# Mutating a minibinder against a PaaI family thioesterase

The site on this PaaI family thioesterase from Pseudomonadota poses a mixed chemical problem. A strand edge offers backbone groups that need hydrogen-bond partners, a neighboring helix presents a largely nonpolar face, and charged side chains are scattered around both. A binder covering this surface has to compensate for the water it displaces from the polar groups.

Target sequence, possibly a single domain of the protein: MTITEVMNSEETLARWQTEEAAVRARLQTVPGVASPAQVEGRSGLQIFEAILAGELPLPPMVVTLGCVPVRIEPGRAVFQGRPGSRYYNPMGTVHGGWFATMLDTAMGCAVHSTLPPGKT

Starting minibinder, 67 residues: MDDERFKFTATARFIEDGLRIEATVNKDDDFDADERRKVRVKLIEKLLKRIEKNDGDEDDDFVSKAV

Backbone model:
Amino acid sequence: MTITEVMNSEETLARWQTEEAAVRARLQTVPGVASPAQVEGRSGLQIFEAILAGELPLPPMVVTLGCVPVRIEPGRAVFQGRPGSRYYNPMGTVHGGWFATMLDTAMGCAVHSTLPPGKT
Amino acid sequence: MDDERFKFTATARFIEDGLRIEATVNKDDDFDADERRKVRVKLIEKLLKRIEKNDGDEDDDFVSKAV
């Protein structure tokens, strides 16, 4: 998409925060894994859309990592969060393992959103 | 044009303490789950190296491609 308007960092952060707040208001608060019955017949995209709509629980690993999915589209996944000191390495920066897990999660979701029901 | 087979991109961007991670994949019909995992691990390694070099640059867009 080509836009003649360029948002500054303050405007971008505000949009991120608005999008995230809307999703967090809809997400289930109790973490869980969708049952086989809830998954049956649903594509990967449909499962993630149901999570975002609050119809299915947010997976426990995502809750543990402290980020939430804010957008899912065929072949695209977006997560947002604010990794704080609980995720620091001994040097006081966000642990590489935390980033690795979040990147793997986002990449896995992007792939899964292209998959038909029952495919992994 | 040179990456028609499989493209897997990811970005990580900080503004203040807010983080947005975005991942996209163009096509993955030819990869089984194990192959996809290996590609993801390799891309994660590349992205971590770039993130570790960045001293809080607000625009941390990383593009990685795998075949």

All structures and binding effects here are model predictions, and experiments might show something different.

In the starting design, the binder's second strand and the loop after it pair with the target backbone from G75 to G81. The binder's helix lies along target G96 to V111, and its first strand reaches target L13 and W16. Below, target residues are always labelled as such, and all others belong to the binder. Each trial mutates the incumbent, the best design so far.

## Trial 1: V25M+K27P

V25M+K27P is predicted to be neutral, so the starting design remains the incumbent. In the loop after the second strand, M25 keeps the backbone hydrogen bond to target G75 and the contact with target V111, while trading packing on target G75 and A110 for target T114. Position 27 makes no lasting contact as lysine or proline. Elsewhere, R36 and R40 lose some contact, with no evident net cost.

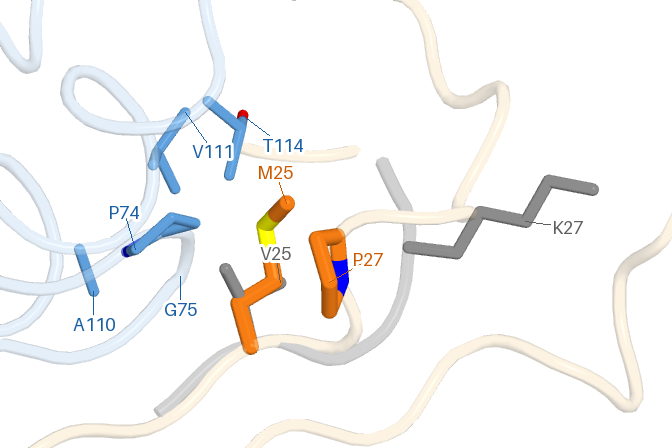
V25M+K27P near target G75, V111 and T114, with old side chains in gray, new ones in orange and target residues in blue. The close-ups each come from a single predicted structure, whose polar contacts are dashed; only those that persist from model to model count as bonds in the text.

## Trial 2: E16N+D17E+E22L+L43D

The calculation strongly disfavors E16N+D17E+E22L+L43D. The variant cannot be placed reliably, so only the old contacts offer clues. E16 touches target L13, and D17 forms a salt bridge with target R82. Leucine cannot reproduce the salt bridge from E22 to target R76, and L43D puts a charge where the helix meets target M107. Either of these last changes could plausibly do harm.

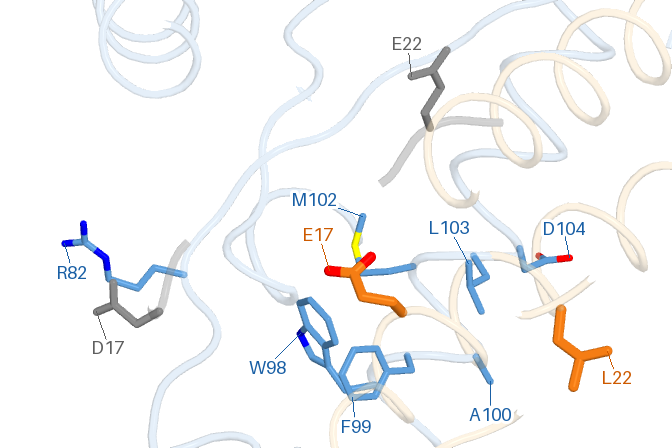
E22L and D17E, with the variant laid onto the earlier pose, shown with target R82 and W98 to D104.

## Trial 3: R13E+A23E

R13E+A23E is predicted to be highly deleterious, and no trustworthy pose emerges. In the incumbent, R13 rests on target W16, while A23 hydrogen-bonds to the backbone of target A77 and points its methyl group toward target A106 and M107. A glutamate in that nonpolar space would probably lose its water without finding a partner, although R13E may also contribute.

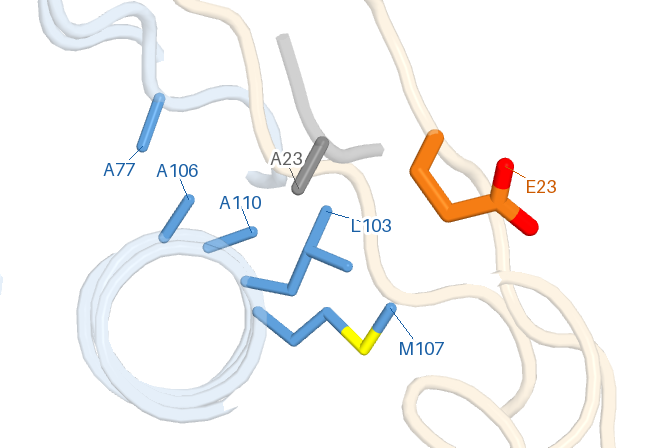
A23E, with the variant laid onto the earlier pose, among target A77, A106 and M107.

## Trial 4: F8I+G18I+R36E+R40K

F8I+G18I+R36E+R40K is predicted to bind more tightly and becomes the incumbent. On the second strand, G18 only grazes the target, whereas I18 packs against target L13, W16, Q80 and R82. Filling this space with a branched side chain suited to strands is an attractive explanation, but no variant isolates it.

The other mutations preserve much of what was there. I8 still covers target M107 and V111, and K40 keeps the salt bridge to target D104. E36 stays against target V111 but loses the arginine's hydrogen bond to the backbone of target T120.

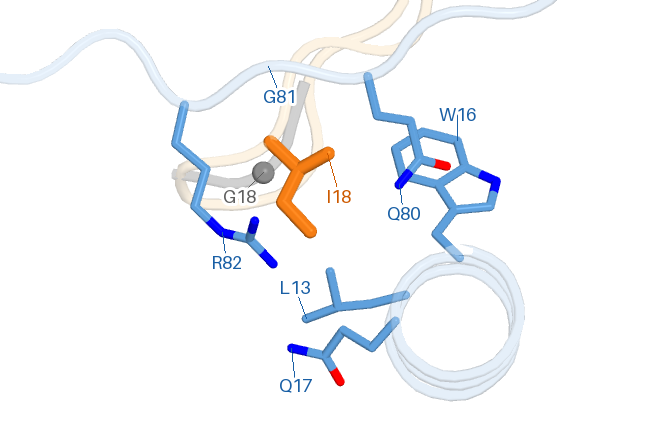
G18I beside target L13, W16, Q80 and R82.

## Trial 5: K27P+D34E+L43V+I51L

K27P+D34E+L43V+I51L is predicted to be beneficial, and all four mutations are carried forward. In the helix, V43 and L51 keep their predecessors' partners, target M107 and F99 respectively, and E34 has no stable contact. P27 brushes target P74 and T114, while E22 and T24 gain packing against target R76. A stiffer loop or a better helix fit may help, but the contacts reveal no clear cause.

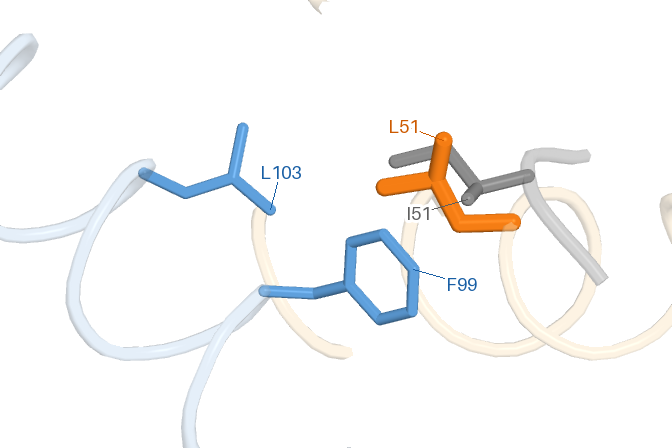
I51L next to target F99 and L103.

## Trial 6: R13D+I15L+E22Q+P27H

R13D+I15L+E22Q+P27H is predicted to bind more weakly. D13 and L15 retain their first-strand contacts, and H27 adds a hydrogen bond to target T114. Q22, however, replaces the salt bridge to target R76 with a hydrogen bond from a neutral amide. That change may account for the decline, along with packing lost at I18, T24 and L48.

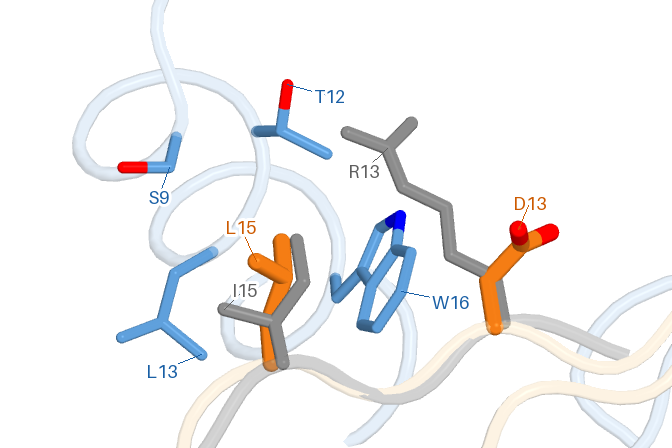
I15L and R13D with target S9, T12, L13 and W16.

## Trial 7: E22W+P27K

E22W+P27K is heavily disfavored by the calculation, and the binder adopts a different pose. Position 22 leaves target R76 and V78, with the tryptophan settling against target V111, H112 and L115. K27 holds no steady contact. The new packing apparently does not make up for abandoning the original arrangement.

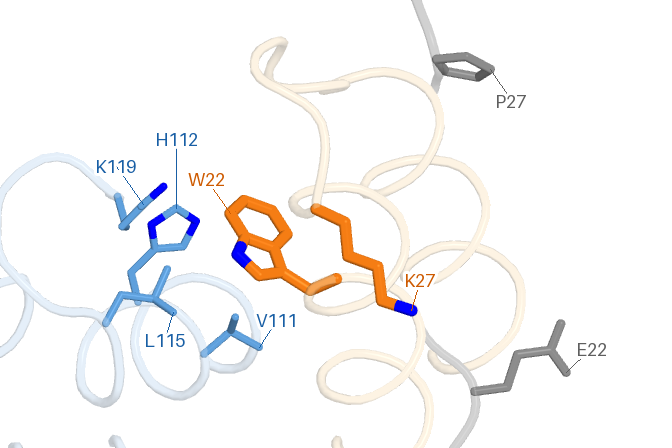
E22W+P27K, with the old binder laid onto the new pose, near target V111, H112 and L115.

## Trial 8: K40Y+E52Q+D60T+D61S

Much weaker binding is predicted for K40Y+E52Q+D60T+D61S. Y40 hydrogen-bonds to target D104 and extends its packing to target G108 and V111, but the lysine's salt bridge is gone. Q52 settles onto target G96 and F99, while T60 and S61 have no persistent partners. Added packing does not rescue this variant, perhaps because target D104 is now covered without a compensating charge.

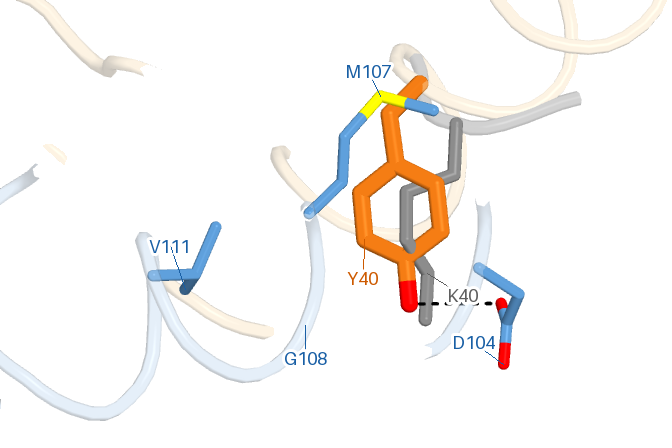
K40Y against target D104, M107, G108 and V111.

## Trial 9: T24D+D29A+V39I+E52M

T24D+D29A+V39I+E52M comes out neutral in the calculation, and the incumbent stands. D24 adds a salt bridge from the second strand to target R76, and M52 packs against target G96 and F99. Positions 29 and 39 remain out of steady contact. Since E22 already pairs with target R76, another carboxylate may have little to add.

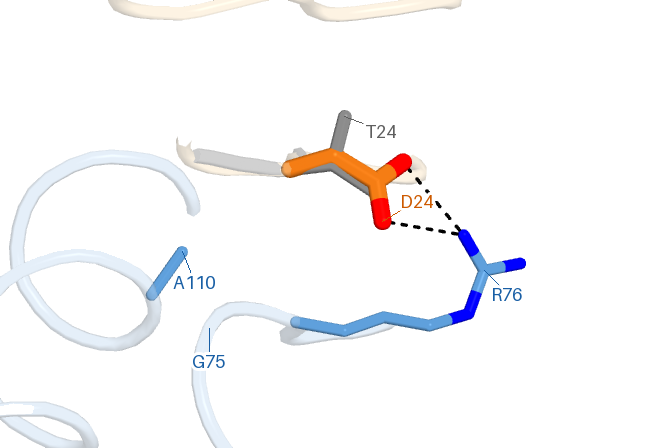
T24D near target G75, R76 and A110.

## Trial 10: I18D+E22K+E36D+V43S

I18D+E22K+E36D+V43S is predicted to be severely deleterious, with no dependable pose. Judging from the incumbent, D18 puts a charge where isoleucine covers target L13 and W16, and K22 faces the like charge of target R76. S43 offers less nonpolar surface to target M107, and the shorter D36 may miss the hydrogen bond that E36 makes to target H112. These possible costs cannot be separated.

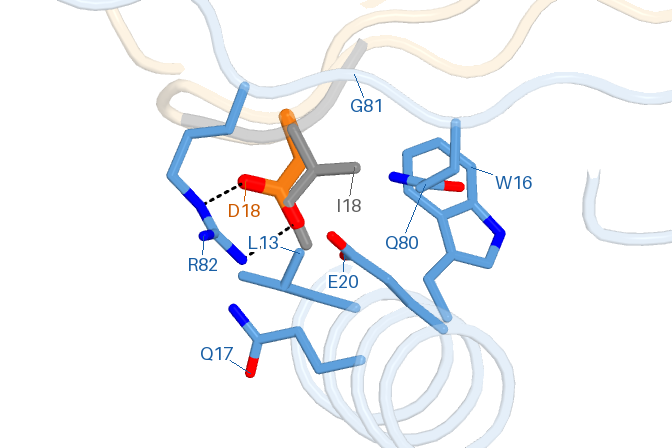
I18D with target L13, W16, Q80 and R82.

## Trial 11: F14Y+L19F+E36F+D60E

Predicted binding is essentially unchanged by F14Y+L19F+E36F+D60E, which is not kept. F19 preserves the backbone pairing with target G81 and the packing on target W98, F99 and M102, suggesting room for a larger hydrophobe. Y14 keeps target F99 but loses target P83. F36 exchanges the hydrogen bond to target H112 for contact with target M107, and E60 has no regular partner.

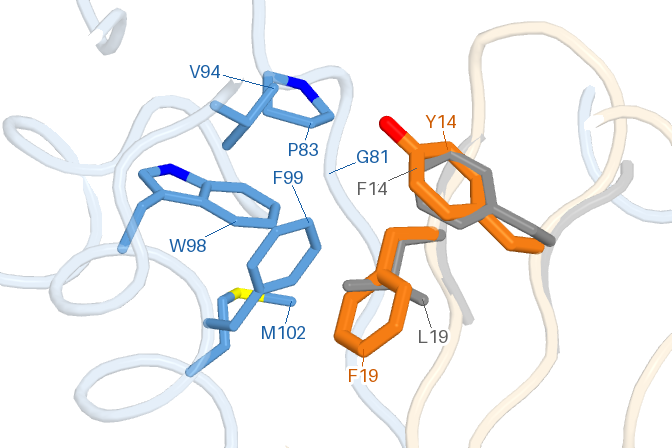
L19F and F14Y around target P83, W98, F99 and M102.

## Trial 12: P27W+K40Y

The calculation disfavors P27W+K40Y by a wide margin. W27 reaches target V111. Y40 packs against target M107 and G108 and hydrogen-bonds to the latter's backbone, but no longer engages target D104. As in trial 8, a large predicted loss accompanies removal of this salt bridge, though neither trial tests K40Y alone.

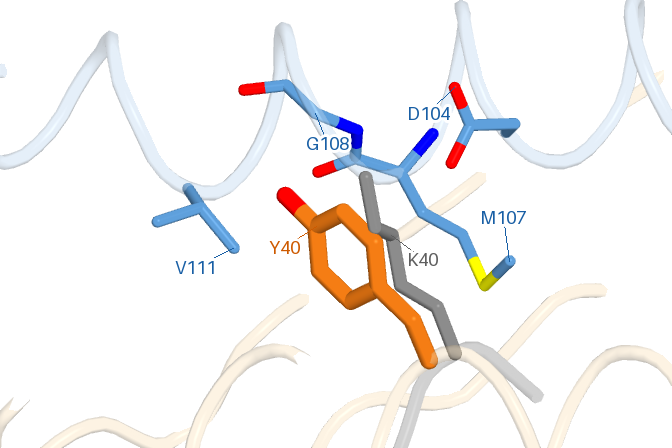
K40Y alongside target D104, M107, G108 and V111.

## Trial 13: R13E+I15V+A23E+L48I

R13E+I15V+A23E+L48I is predicted to bind far more weakly. E23 keeps its backbone pairing with target A77, which leaves its charged side chain against target A106 and M107. This fits the desolvation penalty proposed in trial 3, but R13E is again present, still touching target W16. V15 retains the isoleucine's partners, whereas I48 loses target G96 and F99, another possible cost.

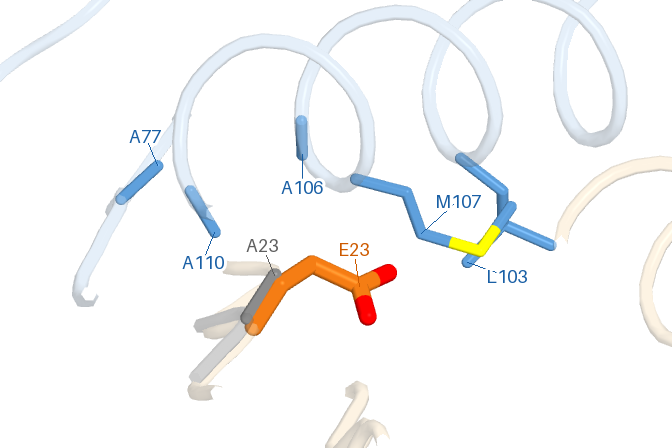
A23E amid target A77, L103, A106 and M107.

## Trial 14: R13G+F14Y+E22M+L47I

A large deleterious effect is predicted for R13G+F14Y+E22M+L47I, along with a changed pose. G13, Y14 and M22 all disengage, giving up partners that include target W16, F99 and R76, while I47 still meets target L103. Glycine may loosen the first strand just as methionine removes a charged anchor from the second.

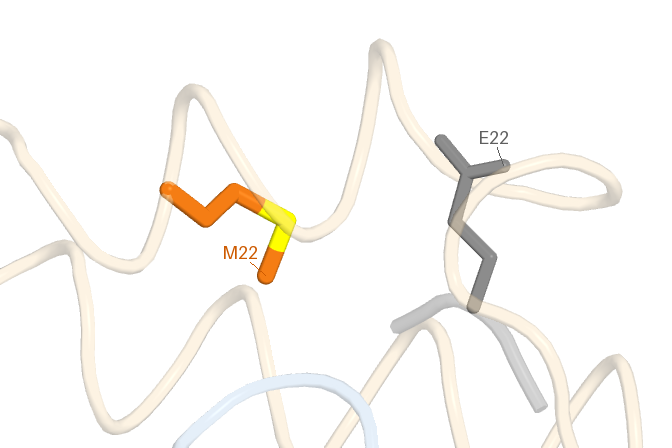
E22M, with the old binder laid onto the new pose and no target residue close enough to draw.

## Trial 15: F6K+A10V

F6K+A10V is favored by the calculation and becomes the incumbent. On the first strand, V10 presents a larger nonpolar side chain to target M107, and valine generally suits strands better than alanine. Loop position 6 has no stable contact before or after. Elsewhere, K40 gains a hydrogen bond to the backbone of target D104, L51 reaches target L103, and E52 meets target F99. A snugger fit is plausible, but a contribution from F6K cannot be excluded.

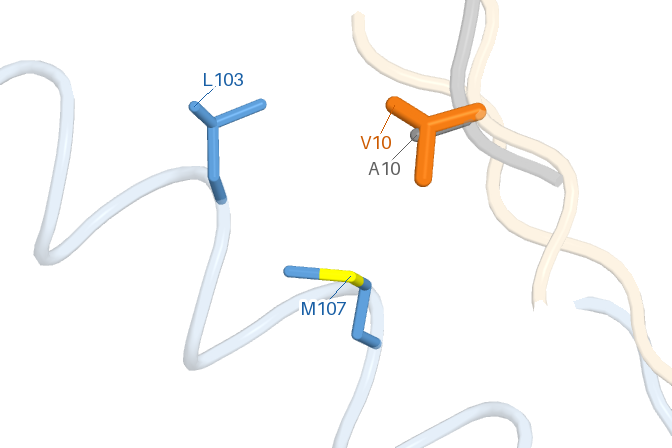
A10V beside target L103 and M107.

## Trial 16: E22M+P27N+K40N+E52Y

E22M+P27N+K40N+E52Y is predicted to be strongly deleterious. M22 still lies against target R76 and V78 but cannot form a salt bridge, and N40 loses target D104 and only skims target M107. Y52 moves to target T93 and the backbone of target V94, while N27 has no lasting contact. The loss of charge pairing is a likely explanation, consistent with earlier trials.

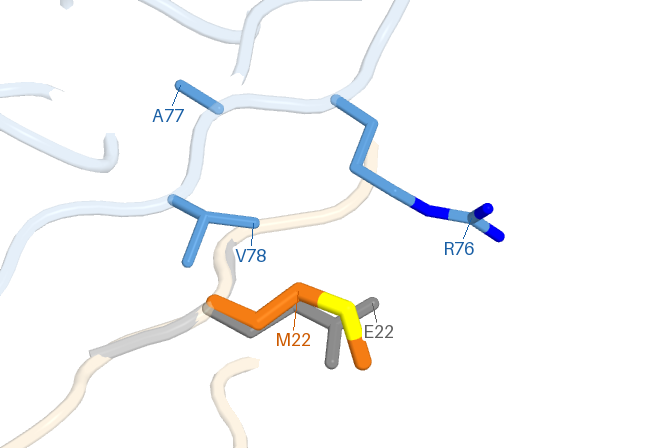
E22M over target R76, A77 and V78.

## Trial 17: R20M+E22Y+A23M+E52Y

Weaker binding is predicted for R20M+E22Y+A23M+E52Y. M20 keeps the arginine's packing but forfeits its salt bridge to target E19 and hydrogen bond to target Q80. Y22 touches target V78 but not target R76, and Y52 disengages. M23 retains its backbone pairing and also reaches target L103, so the lost polar interactions seem a likelier cause than crowding at position 23.

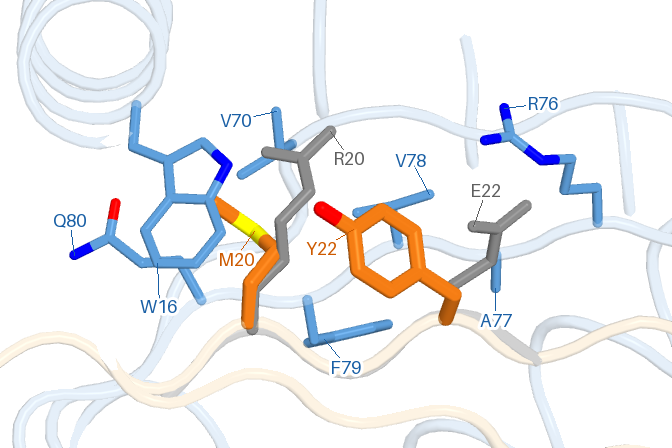
R20M and E22Y with target W16, R76, V78 and Q80.

## Trial 18: V25M+E52M

V25M+E52M is predicted to be neutral and is not adopted. M25 keeps the valine's contacts and adds target T114, while M52 covers target G96 and F99 as glutamate does. Both mutations also appear in earlier neutral trials, suggesting that methionine is tolerated at these positions without offering an advantage.

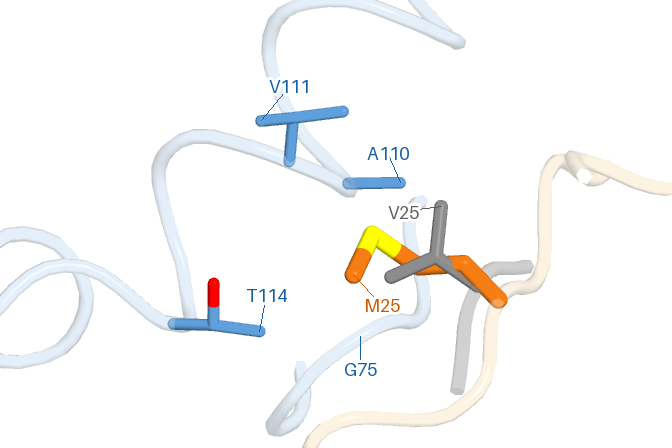
V25M near target G75, A110, V111 and T114.

## The resulting design

The best design is the incumbent from trial 15, which is predicted to bind far more tightly than the start. It combines F8I+G18I+R36E+R40K, K27P+D34E+L43V+I51L and F6K+A10V, and its interface is modelled with confidence.

Final sequence: MDDERKKITVTARFIEDILRIEATVNPDDDFDAEEERKVKVKVIEKLLKRLEKNDGDEDDDFVSKAV

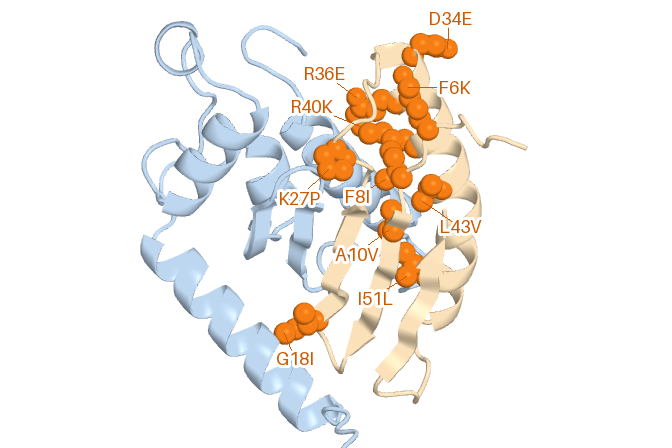
The whole final complex, with the target in pale blue, the binder in pale orange and side chains that differ from the start as orange spheres.

## What this target wants from a binder

The predictions favor a binder that pairs with the target's strand edge, here through the backbones of L19, I21, A23 and V25 against target G81, F79, A77 and G75. These positions suit nonpolar side chains facing the target helix, with phenylalanine tolerated at 19 and methionine at 25. Because every trial combines mutations, the preferences at single positions are inferences.

Around the strand, the favored designs use hydrophobic packing. I15 and I18 cover target L13 and W16; I8, V10, V43 and I44 surround target M107; and F14, L47 and L51 meet the patch formed by target F99 and L103. They also match the target's charges, with glutamate at 22 for target R76, lysine or arginine at 40 for target D104, arginine at 20 for target E19, and aspartate at 17 for target R82.

The calculation disfavors every variant that replaces E22 or R13 or removes the positive charge at 40. It also disfavors those with a carboxylate at 18, 23 or 43, or serine at 43. Overall, the predictions favor filling nonpolar gaps while keeping the existing salt bridges, and they give no support to trading those bridges for bulkier packing.